# An antibody Fv against a lipoyl-binding domain

An arginine stood out from a strand of the target, at a site that also held hydrophobic side chains, acidic loops and both ends of the chain. That target was a lipoyl-binding domain-containing protein from a Bacillota bacterium, or possibly one domain of it.

The target sequence: MKIKPRFVELKVPLLTGDETLMTVGEWLVTVGDPVEIDQDLVELIFDDETFRLPSPLDGVLVAIETETGLMVEPGQVLAILEMY

The starting Fv: VH: EVKLHQSGAELVNPGASVKISCKAPGYSSTYYIMEWVKQRPGHGLEWIGEIDSSDGETNYNEKFKDKATFTADTSSNTAYMQLSSLTSDDSAVYYCAKQRITYWGQGTTVTVSS VL: DIELTQSPSSMYASLGERVTITCKASQDIDNYLNWFQQKPGKSPKTLIYHANKLKDGVPSRFSGSGSGQDYSLIISSLEFEDMGIYYCLQNDYFPMTFGGGTKLELK

Computed backbone of the complex, before any changes:
């Protein structure tokens, strides 16, 4: 049985166990770039602190769904990754 | 480097069950597909199957479908493999691995006494 | 099931020698092939994934080539630390399958 491609949503994490608004900071990668597990992909800004969100997988960034400067909440989709 | 940490060695009686854990680092994403691999001396490497952490979907090698059962606990970033009805043929080193078998755990030795 | 045939099953090579290990699949696996090195008492270490991609931290003397059914692992200049057993794996079809291994020993 051929193994199917897996597309994975990169989502805003739940940091404190409650809903907390964050702002998307700098994207550290560009659509089409290869990505690796634990490579920082995007900055999230919370209470003047910057949190860097790492990749969950080795693969390719295929789409950015949420642009720099937008406010986001936990569970919101930031990007689409394709797993190798 | 991604580090997968497996539970310790097991010495068990024939007919018993054993449950092996495999923990991903706490700062890693909770999404993974965990693969399980058996290695016996002189018998090479065999893929047992996999579990998707997001929905619990499994794919088993037909050879192991009545032997192995996979679960995943996303709250602890830990995947499990239970081996049932143990015989001497189940004595082996068992590995977890993720990313289509690119990142390996350290292995768990299971010895079935006879 | 897809059969992976590794050649040779074992070999001796000298320091500085170019070493080539092959893995032949029973059908086209579209570059979904990984290479691992395993030393006694240790877990496998991934060298190459997706046929030709070098994993981070692996020395550049390692490379992978091939396509379709025919794949090779190449060590451009053998070093003492490269002794061990080498395996290929296909991850294009369930069940995922491994080659039988190639034992590499220093002359």
């Amino acid at each position: 049985m051929k193994i199917k491609p897996r597309f994975v949503e990169l989502k805003v994490p739940l940091l404190t166990g409650d809903e907390t608004l964050m702002t998307v900071g700098e994207w550290l990668v560009t659509v089409g770039d290869p990505v690796e597990i634990d490579q920082d992909l995007v900055e999230l800004i919370f209470d003047d602190e910057t949190f860097r969100l790492p990749s969950p997988l080795d693969g390719v960034l295929v789409a950015i769904e949420t642009e720099t400067g937008l406010m986001v909440e936990p569970g919101q989709v930031l990007a689409i990754l394709e797993m190798y | 480097e991604v580090k997968l940490h497996q539970s310790g060695a097991e010495l068990v009686n024939p007919g018993a069950s054993v449950k092996i854990s495999c923990k991903a680092p706490g700062y890693s994403s909770t999404y993974y597909i965990m693969e399980w691999v058996k290695q016996r001396p002189g018998h090479g490497l065999e893929w047992i199957g996999e579990i998707d952490s997001s929905d619990g979907e499994t794919n088993y090698n037909e050879k192991f479908k009545d032997k192995a059962t996979f679960t995943a606990d996303t709250s602890s970033n830990t995947a499990y493999m239970q081996l049932s009805s143990l015989t001497s043929d189940d004595s082996a080193v068992y590995y977890c691995a993720k990313q289509r078998i690119t990142y390996w755990g350290q292995g768990t030795t299971v010895t079935v006494s006879s | 099931d897809i059969e992976l045939t590794q050649s040779p099953s074992s070999m001796y090579a000298s320091l500085g020698e170019r070493v080539t290990i092959t893995c032949k699949a029973s059908q086209d696996i579209d570059n979904y092939l990984n290479w691992f090195q395993q030393k006694p008492g240790k877990s496998p270490k991934t060298l190459i994934y997706h046929a030709n991609k070098l994993k981070d931290g692996v020395p550049s003397r390692f490379s992978g080539s091939g396509s379709g059914q025919d794949y090779s692992l190449i060590i451009s200049s053998l070093e003492f630390e490269d002794m061990g057993i080498y395996y290929c794996l296909q991850n294009d079809y369930f069940p995922m399958t491994f080659g039988g291994g190639t034992k590499l020993e220093l002359k």

Every structure and outcome here was predicted by computer, and none was measured. Numbering runs sequentially along each chain, with binder residues marked heavy or light. Each candidate was made from the current lead, initially the starting Fv.

## Heavy CDR3 and the target's D58 loop

The first candidate, heavy Q99->N, was a predicted loss. Glutamine had rested against target L57, D58 and M83 and hydrogen-bonded to the D58 backbone. Asparagine kept only M83, probably because it carries the same amide on a shorter arm.

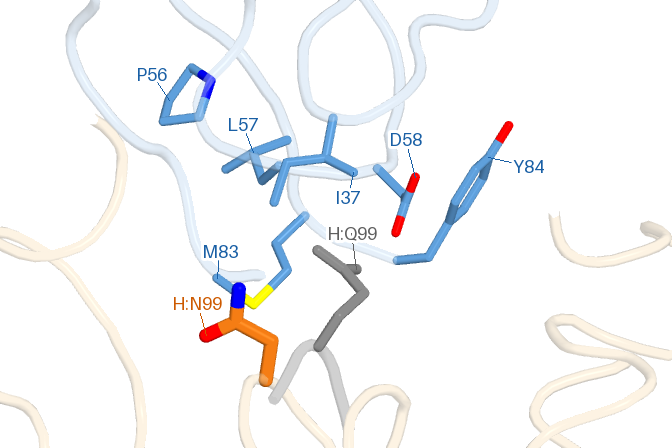
Heavy Q99->N, with the old side chain gray, the new one orange, and target residues including L57, D58 and M83 blue. Each close-up shows one of several predicted models, with close polar atoms joined by dashes; the discussion ignores those that don't recur across predictions.

Heavy Y103->F was expected to hurt. The ring still met target I37, but without its hydroxyl it lost the hydrogen bond to target D58. Heavy Q99 let go of that aspartate too.

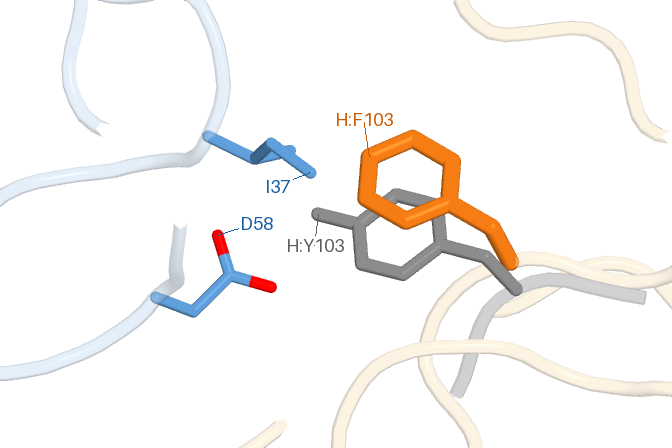
Heavy Y103->F beside target I37 and D58.

## Heavy CDR2 and the target's arginine

Heavy N59->V was predicted to be tolerated, and the current lead stayed. Asparagine had only grazed target R6 and valine made no lasting contact, so little seemed to be at stake.

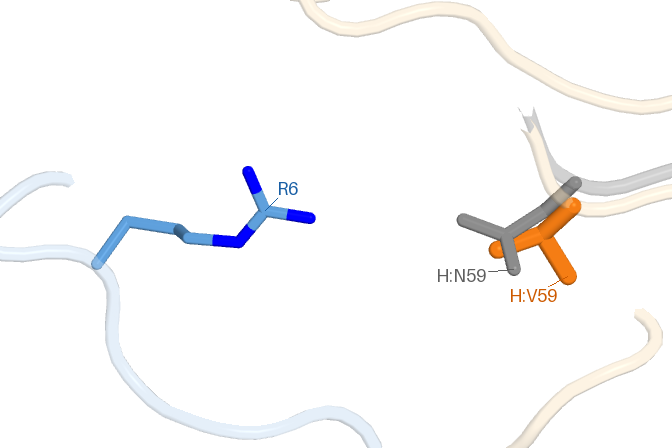
Heavy N59->V near target R6.

Pairing heavy Y32->F with heavy D52->N left the modelled interaction about the same, and neither was kept. Neither ring engaged the target steadily. Neutralizing heavy D52 removed a salt bridge to target R6, perhaps affordable because heavy E50 supplied another.

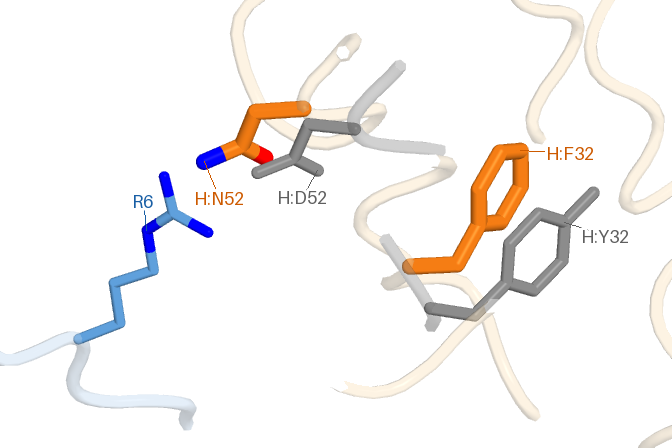
Heavy Y32->F and D52->N with target R6.

## Heavy CDR1 and CDR3 along the acidic loops

With heavy Q99->K, the modelled interaction got stronger, and this candidate became the current lead. Lysine traded glutamine's contacts for packing against target Y84. Heavy Y27 now reached target D38, and heavy T30 met target I37 and P56, while heavy V2 and Y103 released I37. The benefit may have come from this wider rearrangement.

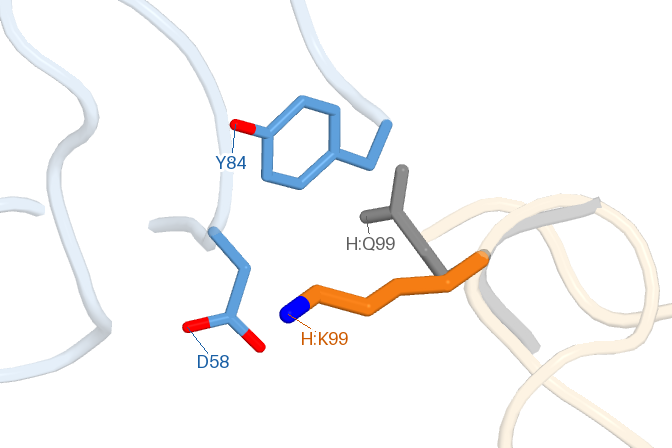
Heavy Q99->K near target D58 and Y84, with the old binder laid onto the new pose.

Heavy G26->T was predicted to be severely damaging. Glycine had just brushed target I37 and D38, and the variant could not be placed reliably. A branched side chain may have strained the loop, though no trustworthy contacts could show it.

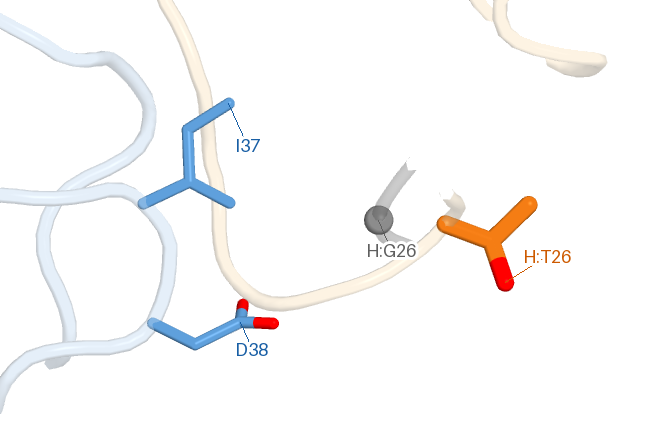
Heavy G26->T superimposed on the earlier pose, beside target I37 and D38.

Heavy Y27->R together with heavy D52->N gave a predicted gain, and both entered the current lead. Where tyrosine had simply leaned on target D38, arginine added a salt bridge and a backbone hydrogen bond. Heavy N52 left target R6 for M83, and heavy K99 gained a salt bridge to target D58. Matching the charge of D38 was a plausible cause, but neither substitution was tested alone.

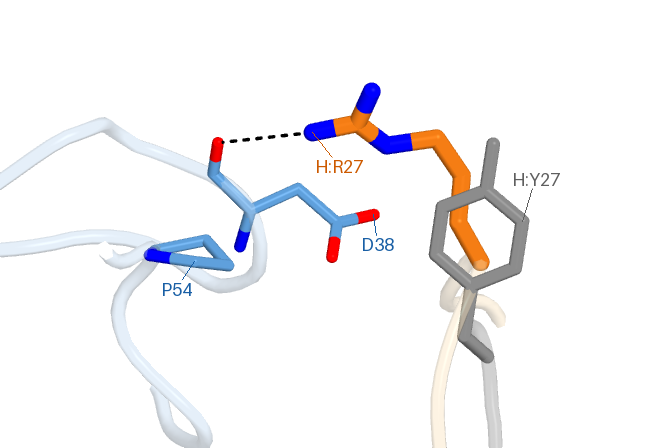
Heavy Y27->R with target D38 and P54.

Heavy K99->N brought a large predicted loss. Lysine's contacts with target D58 and Y84 gave way to packing on M83 and a hydrogen bond to the P56 backbone. The pose shifted, and heavy R27 swapped target D38 for D40. Once again, asparagine seemed too short for this position.

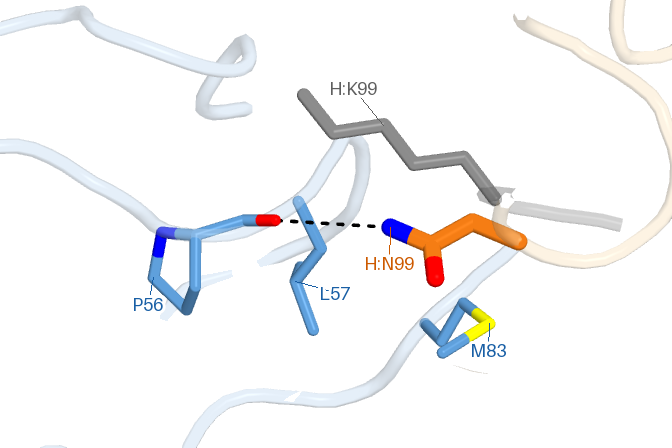
Heavy K99->N near target P56, L57 and M83, with the old binder laid onto the new pose.

The combination of heavy T30->P and light D92->Y was expected to hurt badly. Threonine had touched target I37 and P56, while aspartate had formed a salt bridge with target K2 and a backbone hydrogen bond with I3. No dependable pose emerged. Either a constrained loop or the missing charge could have been responsible.

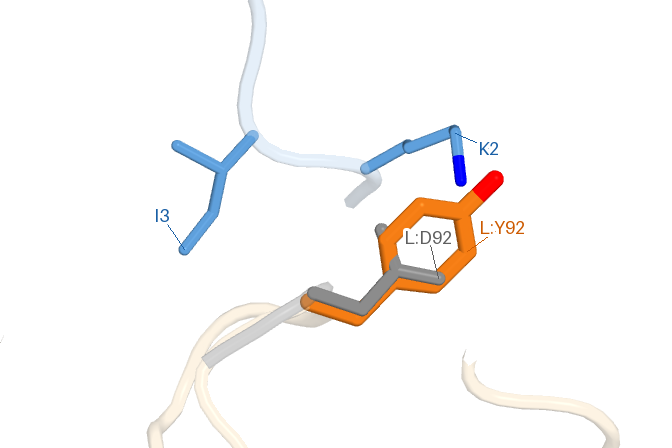
Light D92->Y superimposed on the earlier pose, beside target K2 and I3.

After heavy K99->Y, the modelled interaction got much weaker, and the binder's placement was uncertain. A rigid, neutral ring presumably could not stand in for a flexible, positive chain lying against target D58 and Y84.

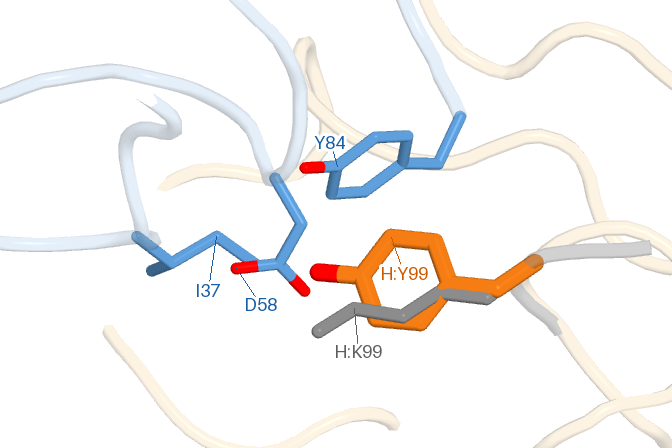
Heavy K99->Y superimposed on the earlier pose, with target I37, D58 and Y84.

## Light CDR3 at the N-terminus, heavy CDR1 at the proline

Light N91->Q with light F94->G made no appreciable predicted difference and was not carried forward. Both amides merely skimmed target I3. Glycine gave up the ring's packing on target M1 and I3 but kept the backbone hydrogen bond to M1. New contacts from heavy R100 to target E82 and Y84 may have compensated.

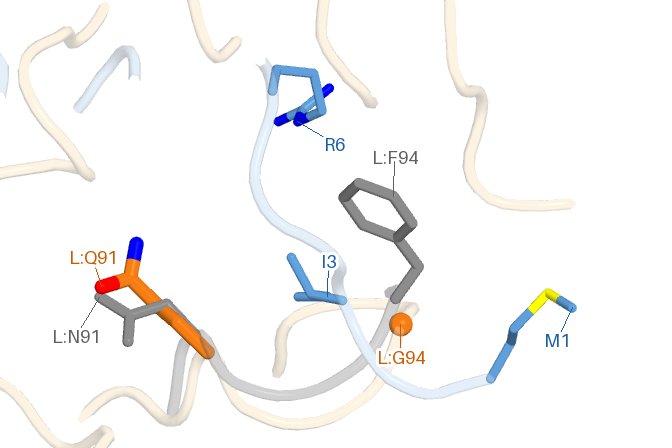
Light N91->Q and F94->G with target M1, I3 and R6.

Heavy Y31->L was predicted to be highly damaging. Tyrosine had covered target V8 and P56, its backbone hydrogen-bonded to that of P56. The leucine variant found no convincing pose, suggesting that this patch needed a broad ring more than hydrophobicity alone.

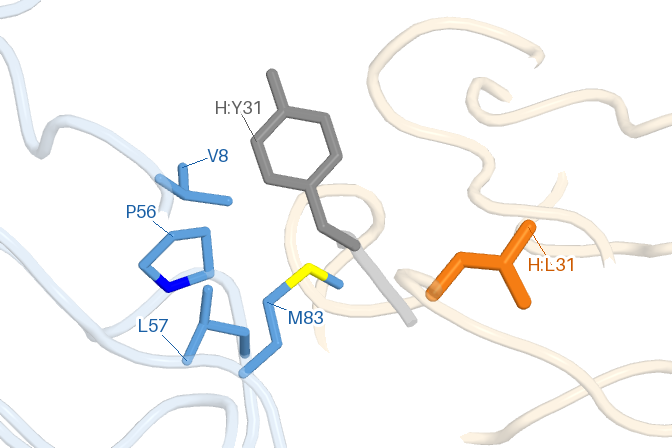
Heavy Y31->L superimposed on the earlier pose, among target V8, P56, L57 and M83.

Light F94->I weakened the modelled interaction. Isoleucine preserved both the packing against target M1 and I3 and the backbone hydrogen bond, so the contacts did not explain the loss.

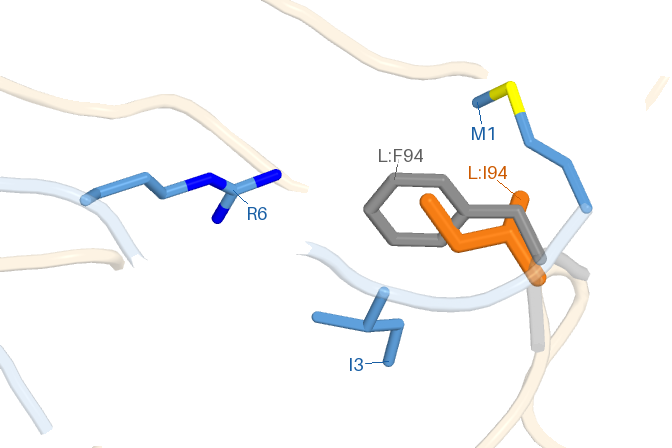
Light F94->I beside target M1, I3 and R6.

For heavy T30->P with heavy N52->D, the predicted loss was large. Aspartate left target M83 and recovered its salt bridge to R6. Proline lost threonine's hold on target I37 and P56, and nearby heavy R27 and Y31 each lost a backbone hydrogen bond. Both proline candidates fared very poorly, which pointed to a distorted loop, although that substitution was never isolated.

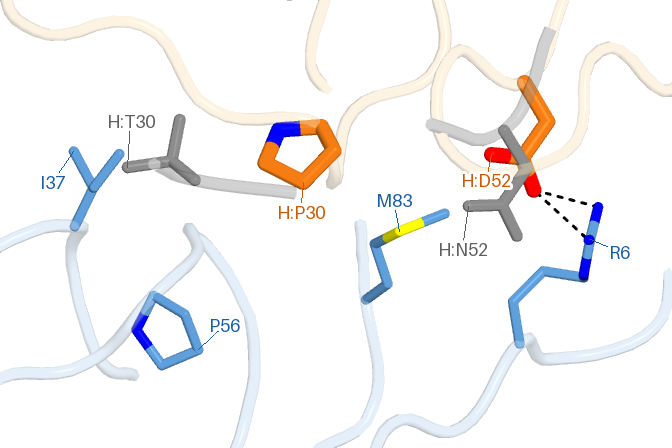
Heavy T30->P and N52->D with target R6, I37, P56 and M83.

## In and around the heavy-chain contacts

Heavy I101->M was predicted to be advantageous and joined the current lead. Neither side chain touched the target steadily, so the effect was presumably indirect. Next door, heavy R100 gained a salt bridge to target E82 and packing against Y84. Meanwhile, heavy K99 lost its salt bridge to target D58, and heavy R27 its backbone hydrogen bond to target D38.

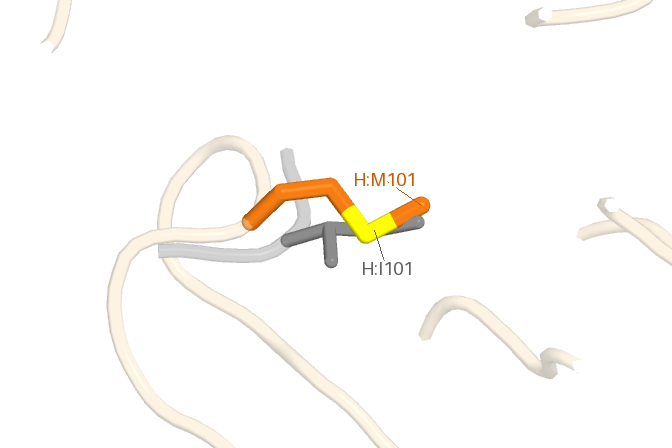
Heavy I101->M, with no target residue close enough to draw.

Heavy N52->I was expected to hurt. Isoleucine lay against target R6, whereas asparagine had met M83, and R6 switched its salt bridge from heavy E50 to heavy E57. A branched hydrophobic group may have been an awkward neighbour for those charges.

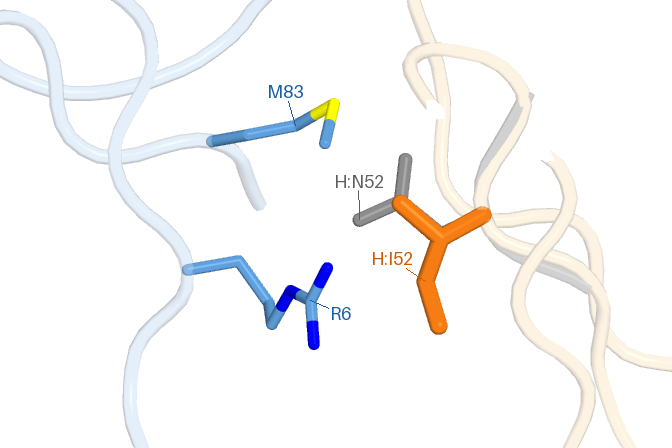
Heavy N52->I with target R6 and M83.

Heavy G26->F made the modelled interaction far weaker, even though the ring packed against target I37, which glycine had hardly reached. Two quite different replacements had now failed here, suggesting that the loop relied on glycine's small size or backbone freedom.

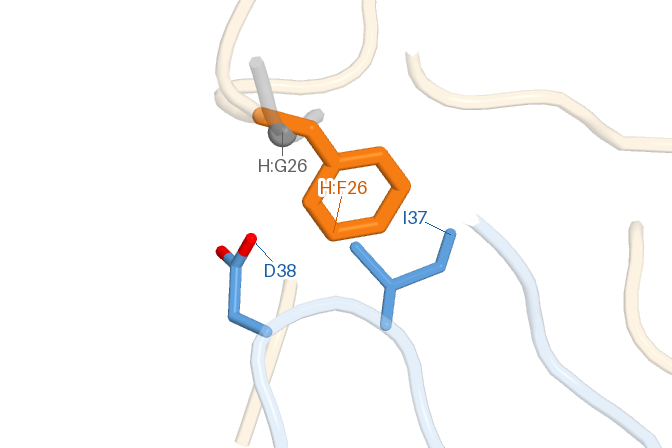
Heavy G26->F beside target I37 and D38.

## The whole interface

The best design carried heavy Y27->R, D52->N, Q99->K and I101->M, with the light chain unchanged. Together they amounted to a large predicted gain over the start, with a confidently modelled interface.

Its sequence: VH: EVKLHQSGAELVNPGASVKISCKAPGRSSTYYIMEWVKQRPGHGLEWIGEINSSDGETNYNEKFKDKATFTADTSSNTAYMQLSSLTSDDSAVYYCAKKRMTYWGQGTTVTVSS VL: DIELTQSPSSMYASLGERVTITCKASQDIDNYLNWFQQKPGKSPKTLIYHANKLKDGVPSRFSGSGSGQDYSLIISSLEFEDMGIYYCLQNDYFPMTFGGGTKLELK

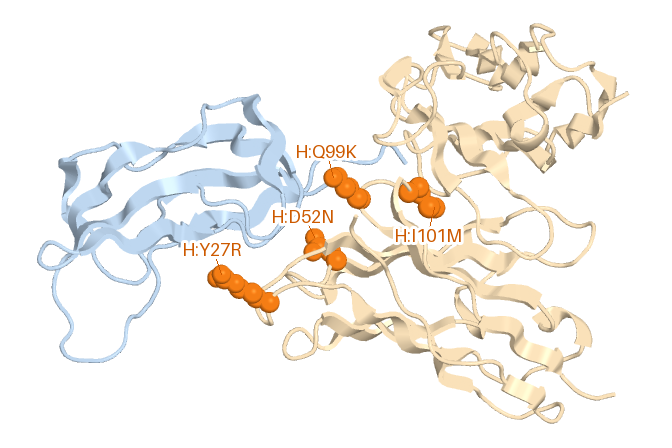
The final complex, with the target pale blue, the binder pale orange, and side chains that differ from the start as orange spheres.

So what did this target want? The predictions favored long, positive side chains along its acidic residues: heavy R27 at target D38, heavy K98 at target D58, and heavy R100 at target E82. Heavy K99, lying against target D58 and Y84, outdid glutamine, asparagine and tyrosine. Acids answered the target's positive charges, with heavy E50 at target R6 and light D92 at target K2, although several of these pairings were never tested individually.

Between the charges, the favored design set an aromatic heavy Y31 over target V8 and P56, heavy T30 against target I37, and heavy I33 and N52 against target M83. Light CDR3 held the target's first three residues through backbone hydrogen bonds and packing from light Y93, F94 and M96.

Just outside the main contacts, the predictions favored glycine at heavy 26 and methionine at heavy 101. They argued against leucine at heavy 31, isoleucine at heavy 52 or light 94, and probably proline at heavy 30.